Student: What stands out at this site on the MmcQ-like protein?

Tutor: A tryptophan on one of the target's helices, next to strands bearing hydrophobic and charged side chains.

Student: These are the sequences I have.

Target: MLTEERFCKLALGFPEAVQSGHFDVTDFRVRGKIFATLRPKDGRAVVKLSPDEQRLLMETAAGQFEPIPGSWGQRGWTRVVLDMADEASVRHAMAMGWRSVAPKTLLQAAP

Starting binder, a 76-residue minibinder: GIEFLEYFYKEMPEEFKQEFREMIREIGRDVRKMIEAAEENDDDDEFDEEDVEYMARLKFESFIERYKEYLKKAAQ

This is the structural model for those sequences.
């Protein structure tokens, strides 16, 4: 089980991660690109992944992640099932998402 | 989705109409910020239209749910 507060703290731990929350919706970005979102009213959190990353994550952390409905899920946007998810698995998912959108210069500087 | 909101917009209290208009303006500002960030990056990063579309969808869904909650309360 992961709380929404812990989800936010995990996302903000990535290099240059920025939180924005203008209207019931929170997003986490690195240099303008989204890698995670949170909508409290839904009780669900989302990580932006590629379809291949989504598939791998679902295979290795069964029950913790599922595609969001429709074409967005097919594109790799992945819901974190907060009630079932553990922090280590979510951190791993976020790392994949952050790396997929972070600029090359930042990836070279990160350990 | 959007056609449904257009139908209900006419019937909305002015407070919800104002929130809807503010939501549209916020989406526009978000788009501008994303374009500016993409233009400043040295990595030749493109503006990601998918991020814009996804965030707009979330904001519309959030608005619809709040309006549904209002209607439910008003019916009590």
């Amino acid at each position: 089980m992961l709380t929404e507060e812990r989800f936010c703290k995990l996302a903000l731990g990535f290099p240059e991660a920025v939180q924005s929350g203008h209207f019931d919706v929170t997003d986490f970005r690195v240099r303008g690109k989204i890698f995670a979102t949170l909508r409290p009213k839904d009780g669900r959190a989302v990580v932006k992944l590629s379809p291949d990353e989504q598939r791998l994550l679902m295979e290795t952390a069964a029950g913790q992640f599922e595609p969001i409905p429709g074409s967005w899920g097919q594109r790799g946007w992945t819901r974190v099932v907060l009630d079932m998810a553990d922090e280590a698995s979510v951190r791993h998912a976020m790392a994949m998402g952050w790396r997929s959108v972070a600029p090359k210069t930042l990836l070279q500087a990160a350990p | 989705g959007i056609e449904f909101l257009e139908y209900f917009y006419k019937e909305m209290p002015e407070e919800f109409k104002q929130e809807f208009r503010e939501m549209i303006r916020e989406i526009g500002r978000d788009v501008r910020k994303m374009i500016e960030a993409a233009e400043e990056n040295d990595d030749d990063d493109e503006f990601d239209e998918e991020d814009v579309e996804y965030m707009a969808r979330l904001k519309f869904e959030s608005f619809i749910e709040r309006y549904k909650e209002y209607l439910k309360k008003a019916a009590q």

How far can I trust the outcomes?

Tutor: Every structure and outcome is a prediction, with no measured affinity behind it. Each candidate is built on the current lead and compared with it.

Student: Is the binder likely to gain or lose affinity with E50D and D51H, in its third helix?

Tutor: It is predicted to lose a great deal. Binder E50 lies against target W72, R75 and W77, hydrogen-bonding to W77, while D51 bonds to the target's I34 backbone and pairs with its K48. The candidate has no reliable placement, so neither replacement can be singled out.

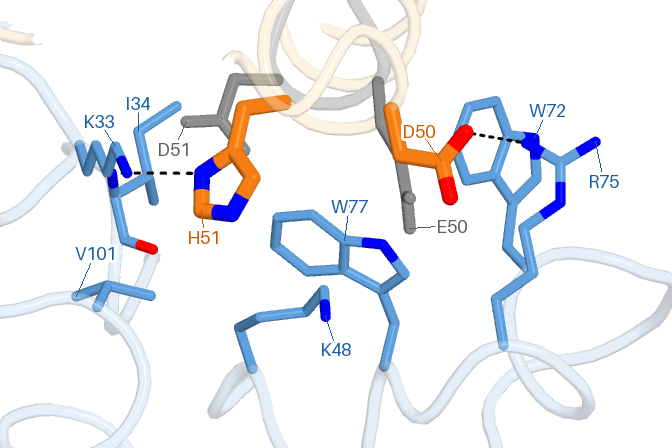
E50D and D51H near target I34, K48, W72 and W77, with old side chains gray, new ones orange and target residues blue. Here and below, any dashes link polar atoms that lie close in one sampled model; some don't hold up in repeat predictions, and the text doesn't count them.

Student: Could A37E in the second helix, with N41L in the following loop, boost binding?

Tutor: No, binding is expected to stay level. Both original residues only graze target R31. The glutamate now bonds to the target's G32 backbone and the leucine rests on R31, but binder D30 loses its salt bridge to target R29. Neither replacement is kept.

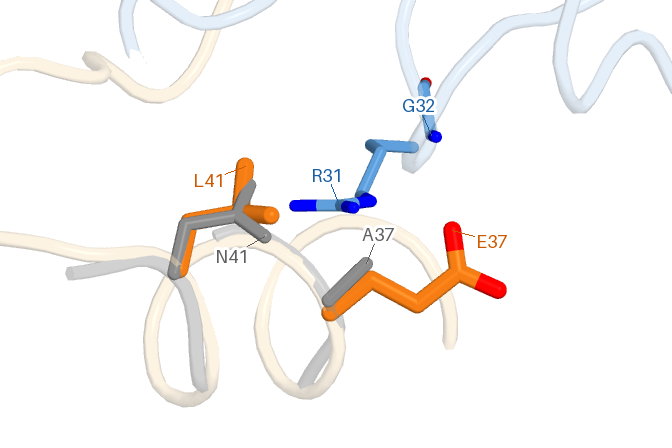
A37E and N41L beside target R31 and G32.

Student: Do D30S and E69F, in the second and third helices, make a better or a worse binder?

Tutor: Neither; predicted binding stays comparable. Binder D30 pairs with target R29 but sits near the like-charged D27, and binder E69 pairs with target K41. Neither new residue makes lasting contact, so those salt bridges seem dispensable.

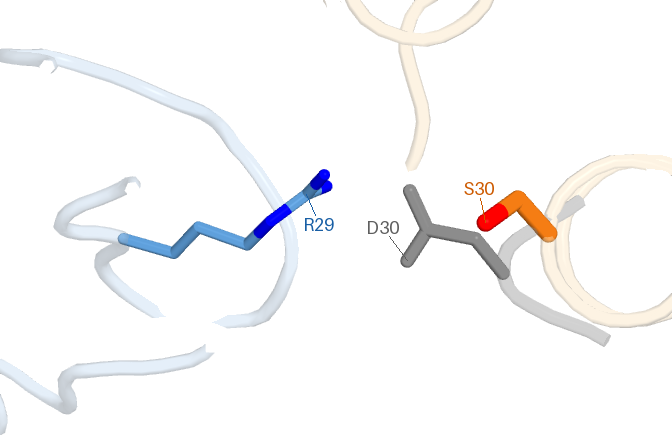
D30S beside target R29.

Student: Does E50D with M55Y, both in the third helix, leave binding intact?

Tutor: No, it is predicted to impair binding. Binder M55 sits against target V25, D27 and I34, and the candidate again cannot be placed reliably. Aspartate may be too short to reach target W77, or tyrosine too bulky; neither is tested alone.

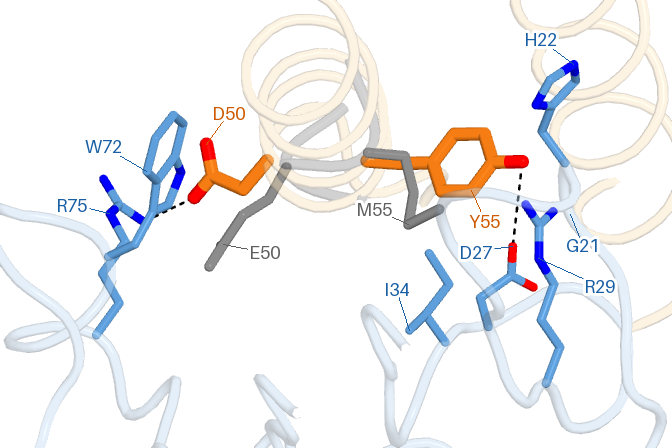
E50D and M55Y near target D27, I34, W72 and R75.

Student: True or false: Y54F, in the third helix, boosts affinity.

Tutor: True, predicted affinity goes up, and this becomes the current lead. Both rings nestle among target T37, I68, W72 and W77. That largely nonpolar pocket probably prefers a ring without a hydroxyl, which is costly to strip of water. Binder L58 also gains contact with target R39.

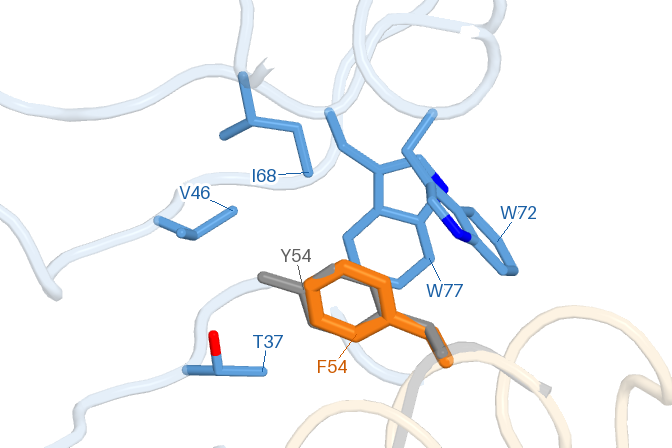
Y54F among target T37, V46, I68, W72 and W77.

Student: Is affinity likely to rise or fall with A38T in the second helix and K59Y in the third?

Tutor: It is expected to rise, and both are carried forward. Threonine reaches target K33, where alanine has no lasting contact. Tyrosine keeps the lysine's contact with target V25 and adds H22, while binder M23 and M34 settle against target F23 and I34. Broader packing plausibly helps, though the credit cannot be divided.

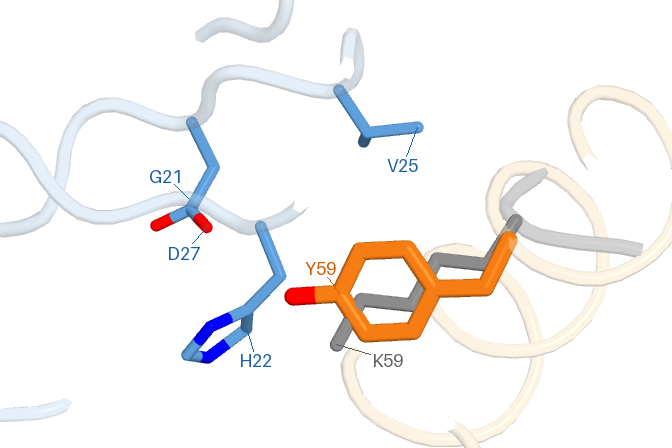
K59Y beside target H22, V25 and D27.

Student: Could D30Q with M55L strengthen binding?

Tutor: Yes, it is predicted to, and the pair joins the current lead. Glutamine trades the salt bridge to target R29 for hydrogen bonds to H22 and R29, bringing no negative charge near target D27. Leucine covers target D27 and I34 as methionine does, and binder Y59 gains target F23. Either replacement could be responsible.

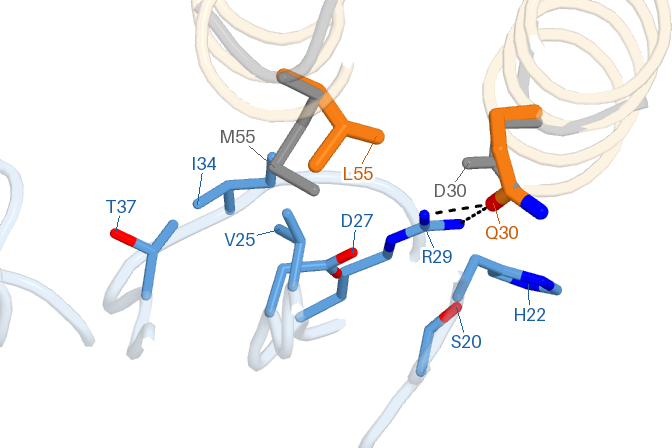
D30Q and M55L near target H22, D27, R29 and I34.

Student: Is the binder better or worse with N41S in its loop?

Tutor: Neither; it is modelled as comparable, and the current lead stands. Here binder N41 rests on target R31 and P103. The smaller serine only brushes them, while binder A37 picks up R31, perhaps compensating.

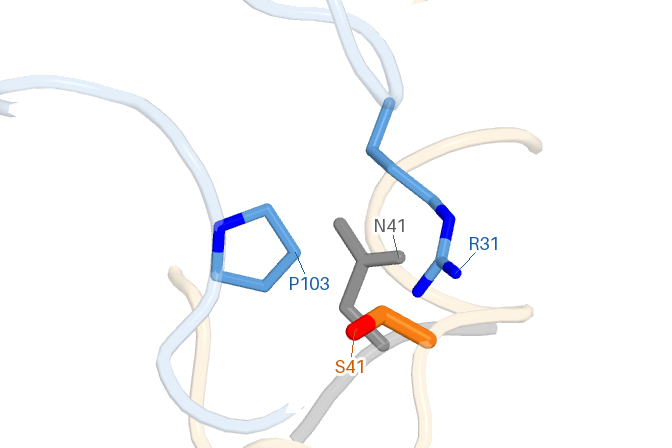
N41S beside target R31 and P103.

Student: Does binding stay intact with N41Y?

Tutor: Yes, essentially untouched in the prediction. Tyrosine keeps target R31 but leaves P103, which binder D45 now touches. This loop position seems indifferent to size, and asparagine stays.

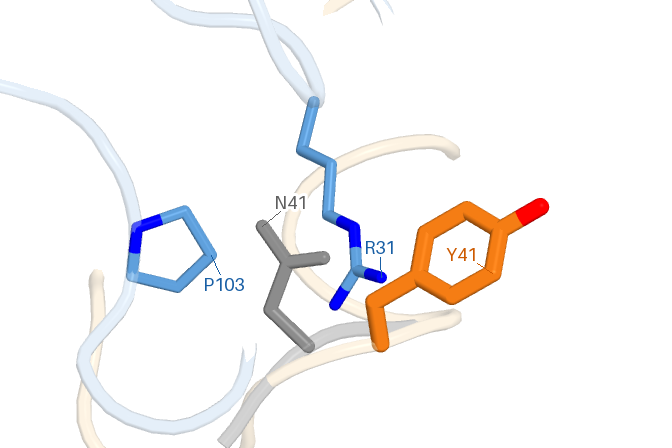
N41Y beside target R31 and P103.

Student: True or false: D51N with L58F, both in the third helix, raises affinity.

Tutor: False; predicted affinity goes down. Asparagine keeps the bond to the target's I34 backbone, but neither it nor binder D48 pairs with target K48. Phenylalanine retains the leucine's contacts with target V25 and T37 while exchanging R39 for T26. The ring may fit poorly, but this pair cannot establish that.

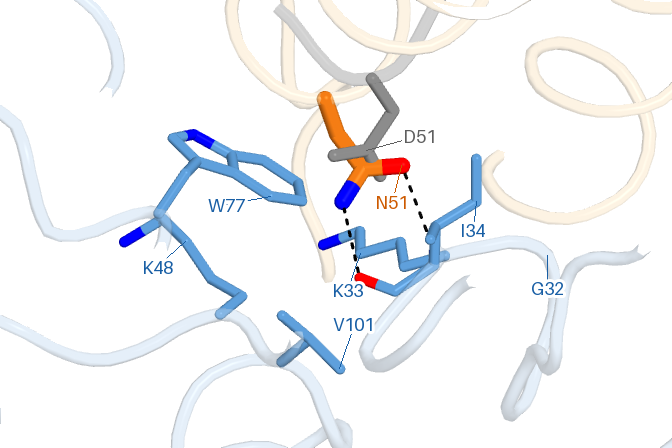
D51N near target K33, I34 and K48.

Student: Is N41S with R66K, in the third helix, likely to gain or lose affinity?

Tutor: Likely neither; computed affinity holds. Serine again loosens contact with target R31 and P103. Binder R66 only skims target F23 in the current lead, so little is lost when lysine makes no lasting contact. Neither is retained.

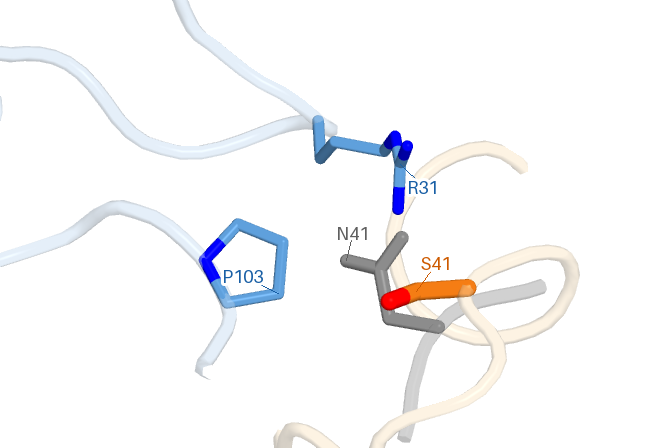
N41S next to target R31 and P103.

Student: Could E65K, in the third helix, improve binding?

Tutor: No, it is predicted to reduce binding. In the current lead, binder E65 forms salt bridges with target R39 and R44, despite lying near the acidic D24. Lysine holds no contact there. Reversing the charge probably replaces attraction to those arginines with repulsion.

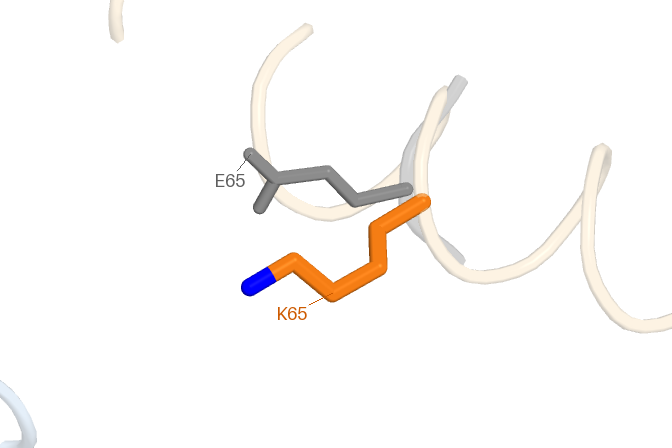
E65K, with the old binder overlaid on the new pose and no target residue near enough to draw.

Student: Do the loop replacements N41S and D44G give a better or a worse binder?

Tutor: Neither; it is expected to stay comparable. Serine touches target P103 but gives up R31, and neither aspartate nor glycine at binder position 44 engages the target. Binder D45 loses its salt bridge to target K33 at no evident cost. The current lead stays.

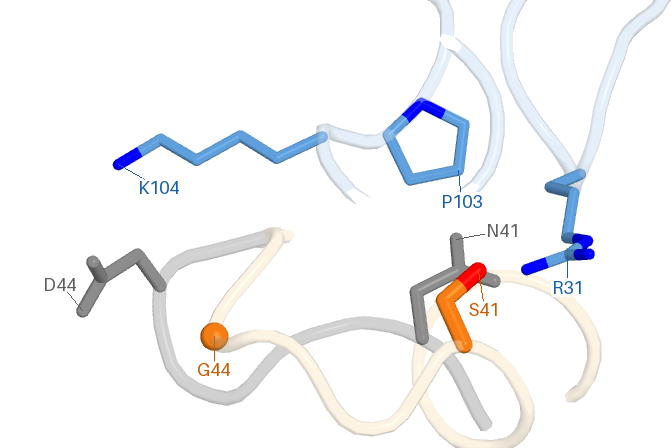
N41S and D44G near target R31, P103 and K104.

Student: Does D51A leave binding intact?

Tutor: Yes, predicted binding is essentially untouched, though alanine is not adopted. It gives up the bond to the target's I34 backbone and the salt bridge to K48, yet fits against target I34 and W77. Nonpolar contact may offset the loss. Removing this charge is therefore an insufficient explanation for the earlier D51H and D51N results.

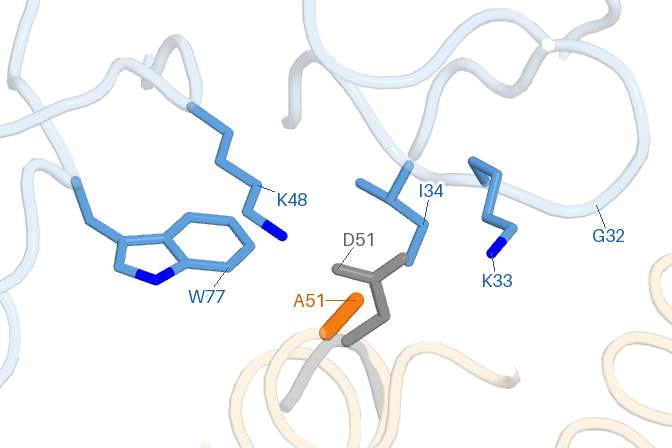
D51A near target I34, K48 and W77.

Student: True or false: E26S in the second helix, with D42E in the loop, increases affinity.

Tutor: False; predicted affinity stays level, and neither is kept. Serine preserves the glutamate's hydrogen bond to target H22, though not its contact with F23. Neither acid at binder position 42 holds on to the target.

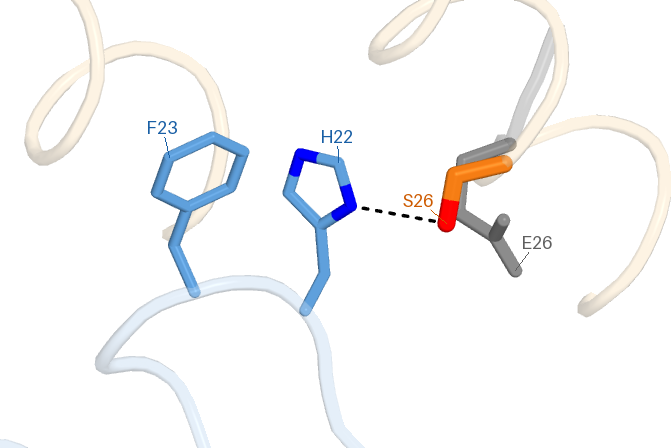
E26S beside target H22 and F23.

Student: Is the binder likely to gain or lose affinity with L55Q and L58M?

Tutor: It is expected to lose a lot. Glutamine hydrogen-bonds to target D27 and R29 but abandons the leucine's packing on I34, and binder M34 leaves I34 too. Methionine at 58 keeps target V25 and T37 but loses R39. New polar bonds apparently cannot repay the lost packing, though each replacement's share is unknown.

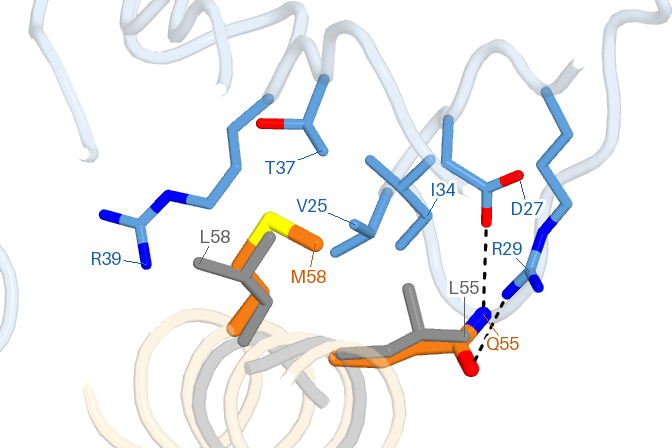
L55Q and L58M near target V25, D27, R29, I34 and R39.

Student: Could S62N with E65K, both in the third helix, boost binding?

Tutor: No, the pair is predicted to reduce binding sharply. Asparagine exchanges the serine's hydrogen bond to target D24 for one to the F23 backbone, and leans on R39. Lysine again forfeits the salt bridges to target R39 and R44. The predicted drop exceeds that for E65K alone, suggesting S62N adds harm in this setting.

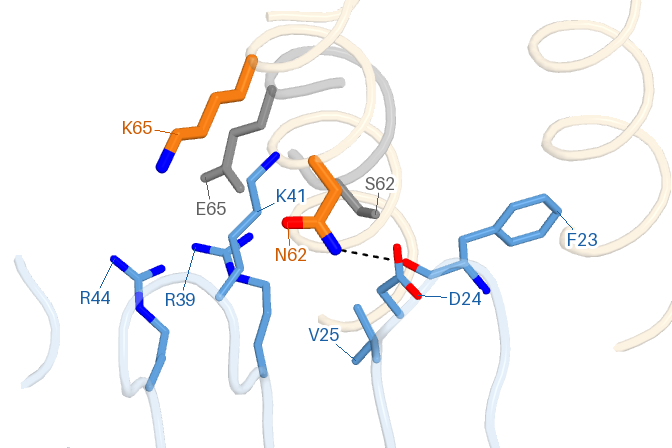
S62N and E65K near target F23, D24, R39 and R44.

Student: Which design comes out best overall?

Tutor: The one carrying D30Q, A38T, Y54F, M55L and K59Y. It is predicted to bind far better than the start, with a confidently modelled interface.

Its sequence: GIEFLEYFYKEMPEEFKQEFREMIREIGRQVRKMIEATEENDDDDEFDEEDVEFLARLYFESFIERYKEYLKKAAQ

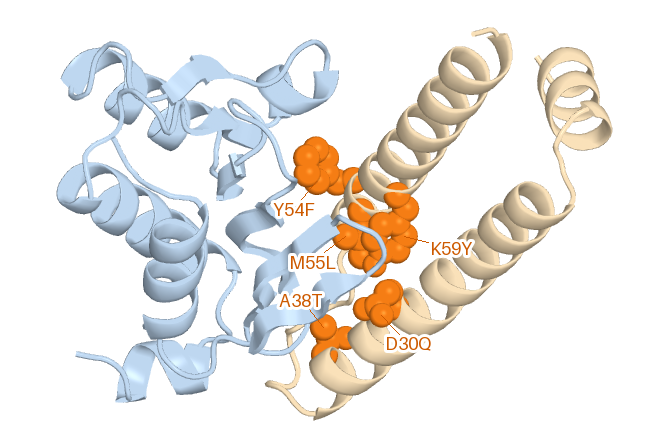
The final complex, with the target pale blue, the binder pale orange and side chains that differ from the start as orange spheres.

Student: What does this target want from a binder?

Tutor: The predictions favor a largely nonpolar face on the binder's third helix. Phenylalanine is preferred to tyrosine at 54, in the pocket of target T37, V46, I68, W72 and W77. Leucines at 55 and 58 cover target I34 and V25, and tyrosine at 59 meets target H22 and F23. The second helix adds Q30 against target H22 and R29, and T38 against K33. Of the improvements, only Y54F is shown on its own.

Around that core, they favor an acid at binder position 65 for target R39 and R44 and, less certainly, a small hydrogen-bonding residue at 62 for target D24 and a full-length glutamate at 50 for target W77. Binder positions 26, 41, 42, 44 and 66 tolerate the replacements tried, and 51 accepts alanine.

The clearest thing to avoid is lysine at 65. On evidence from pairs alone, the predictions also discourage shortening E50, putting glutamine or tyrosine at 55, and exchanging L58 for phenylalanine or methionine.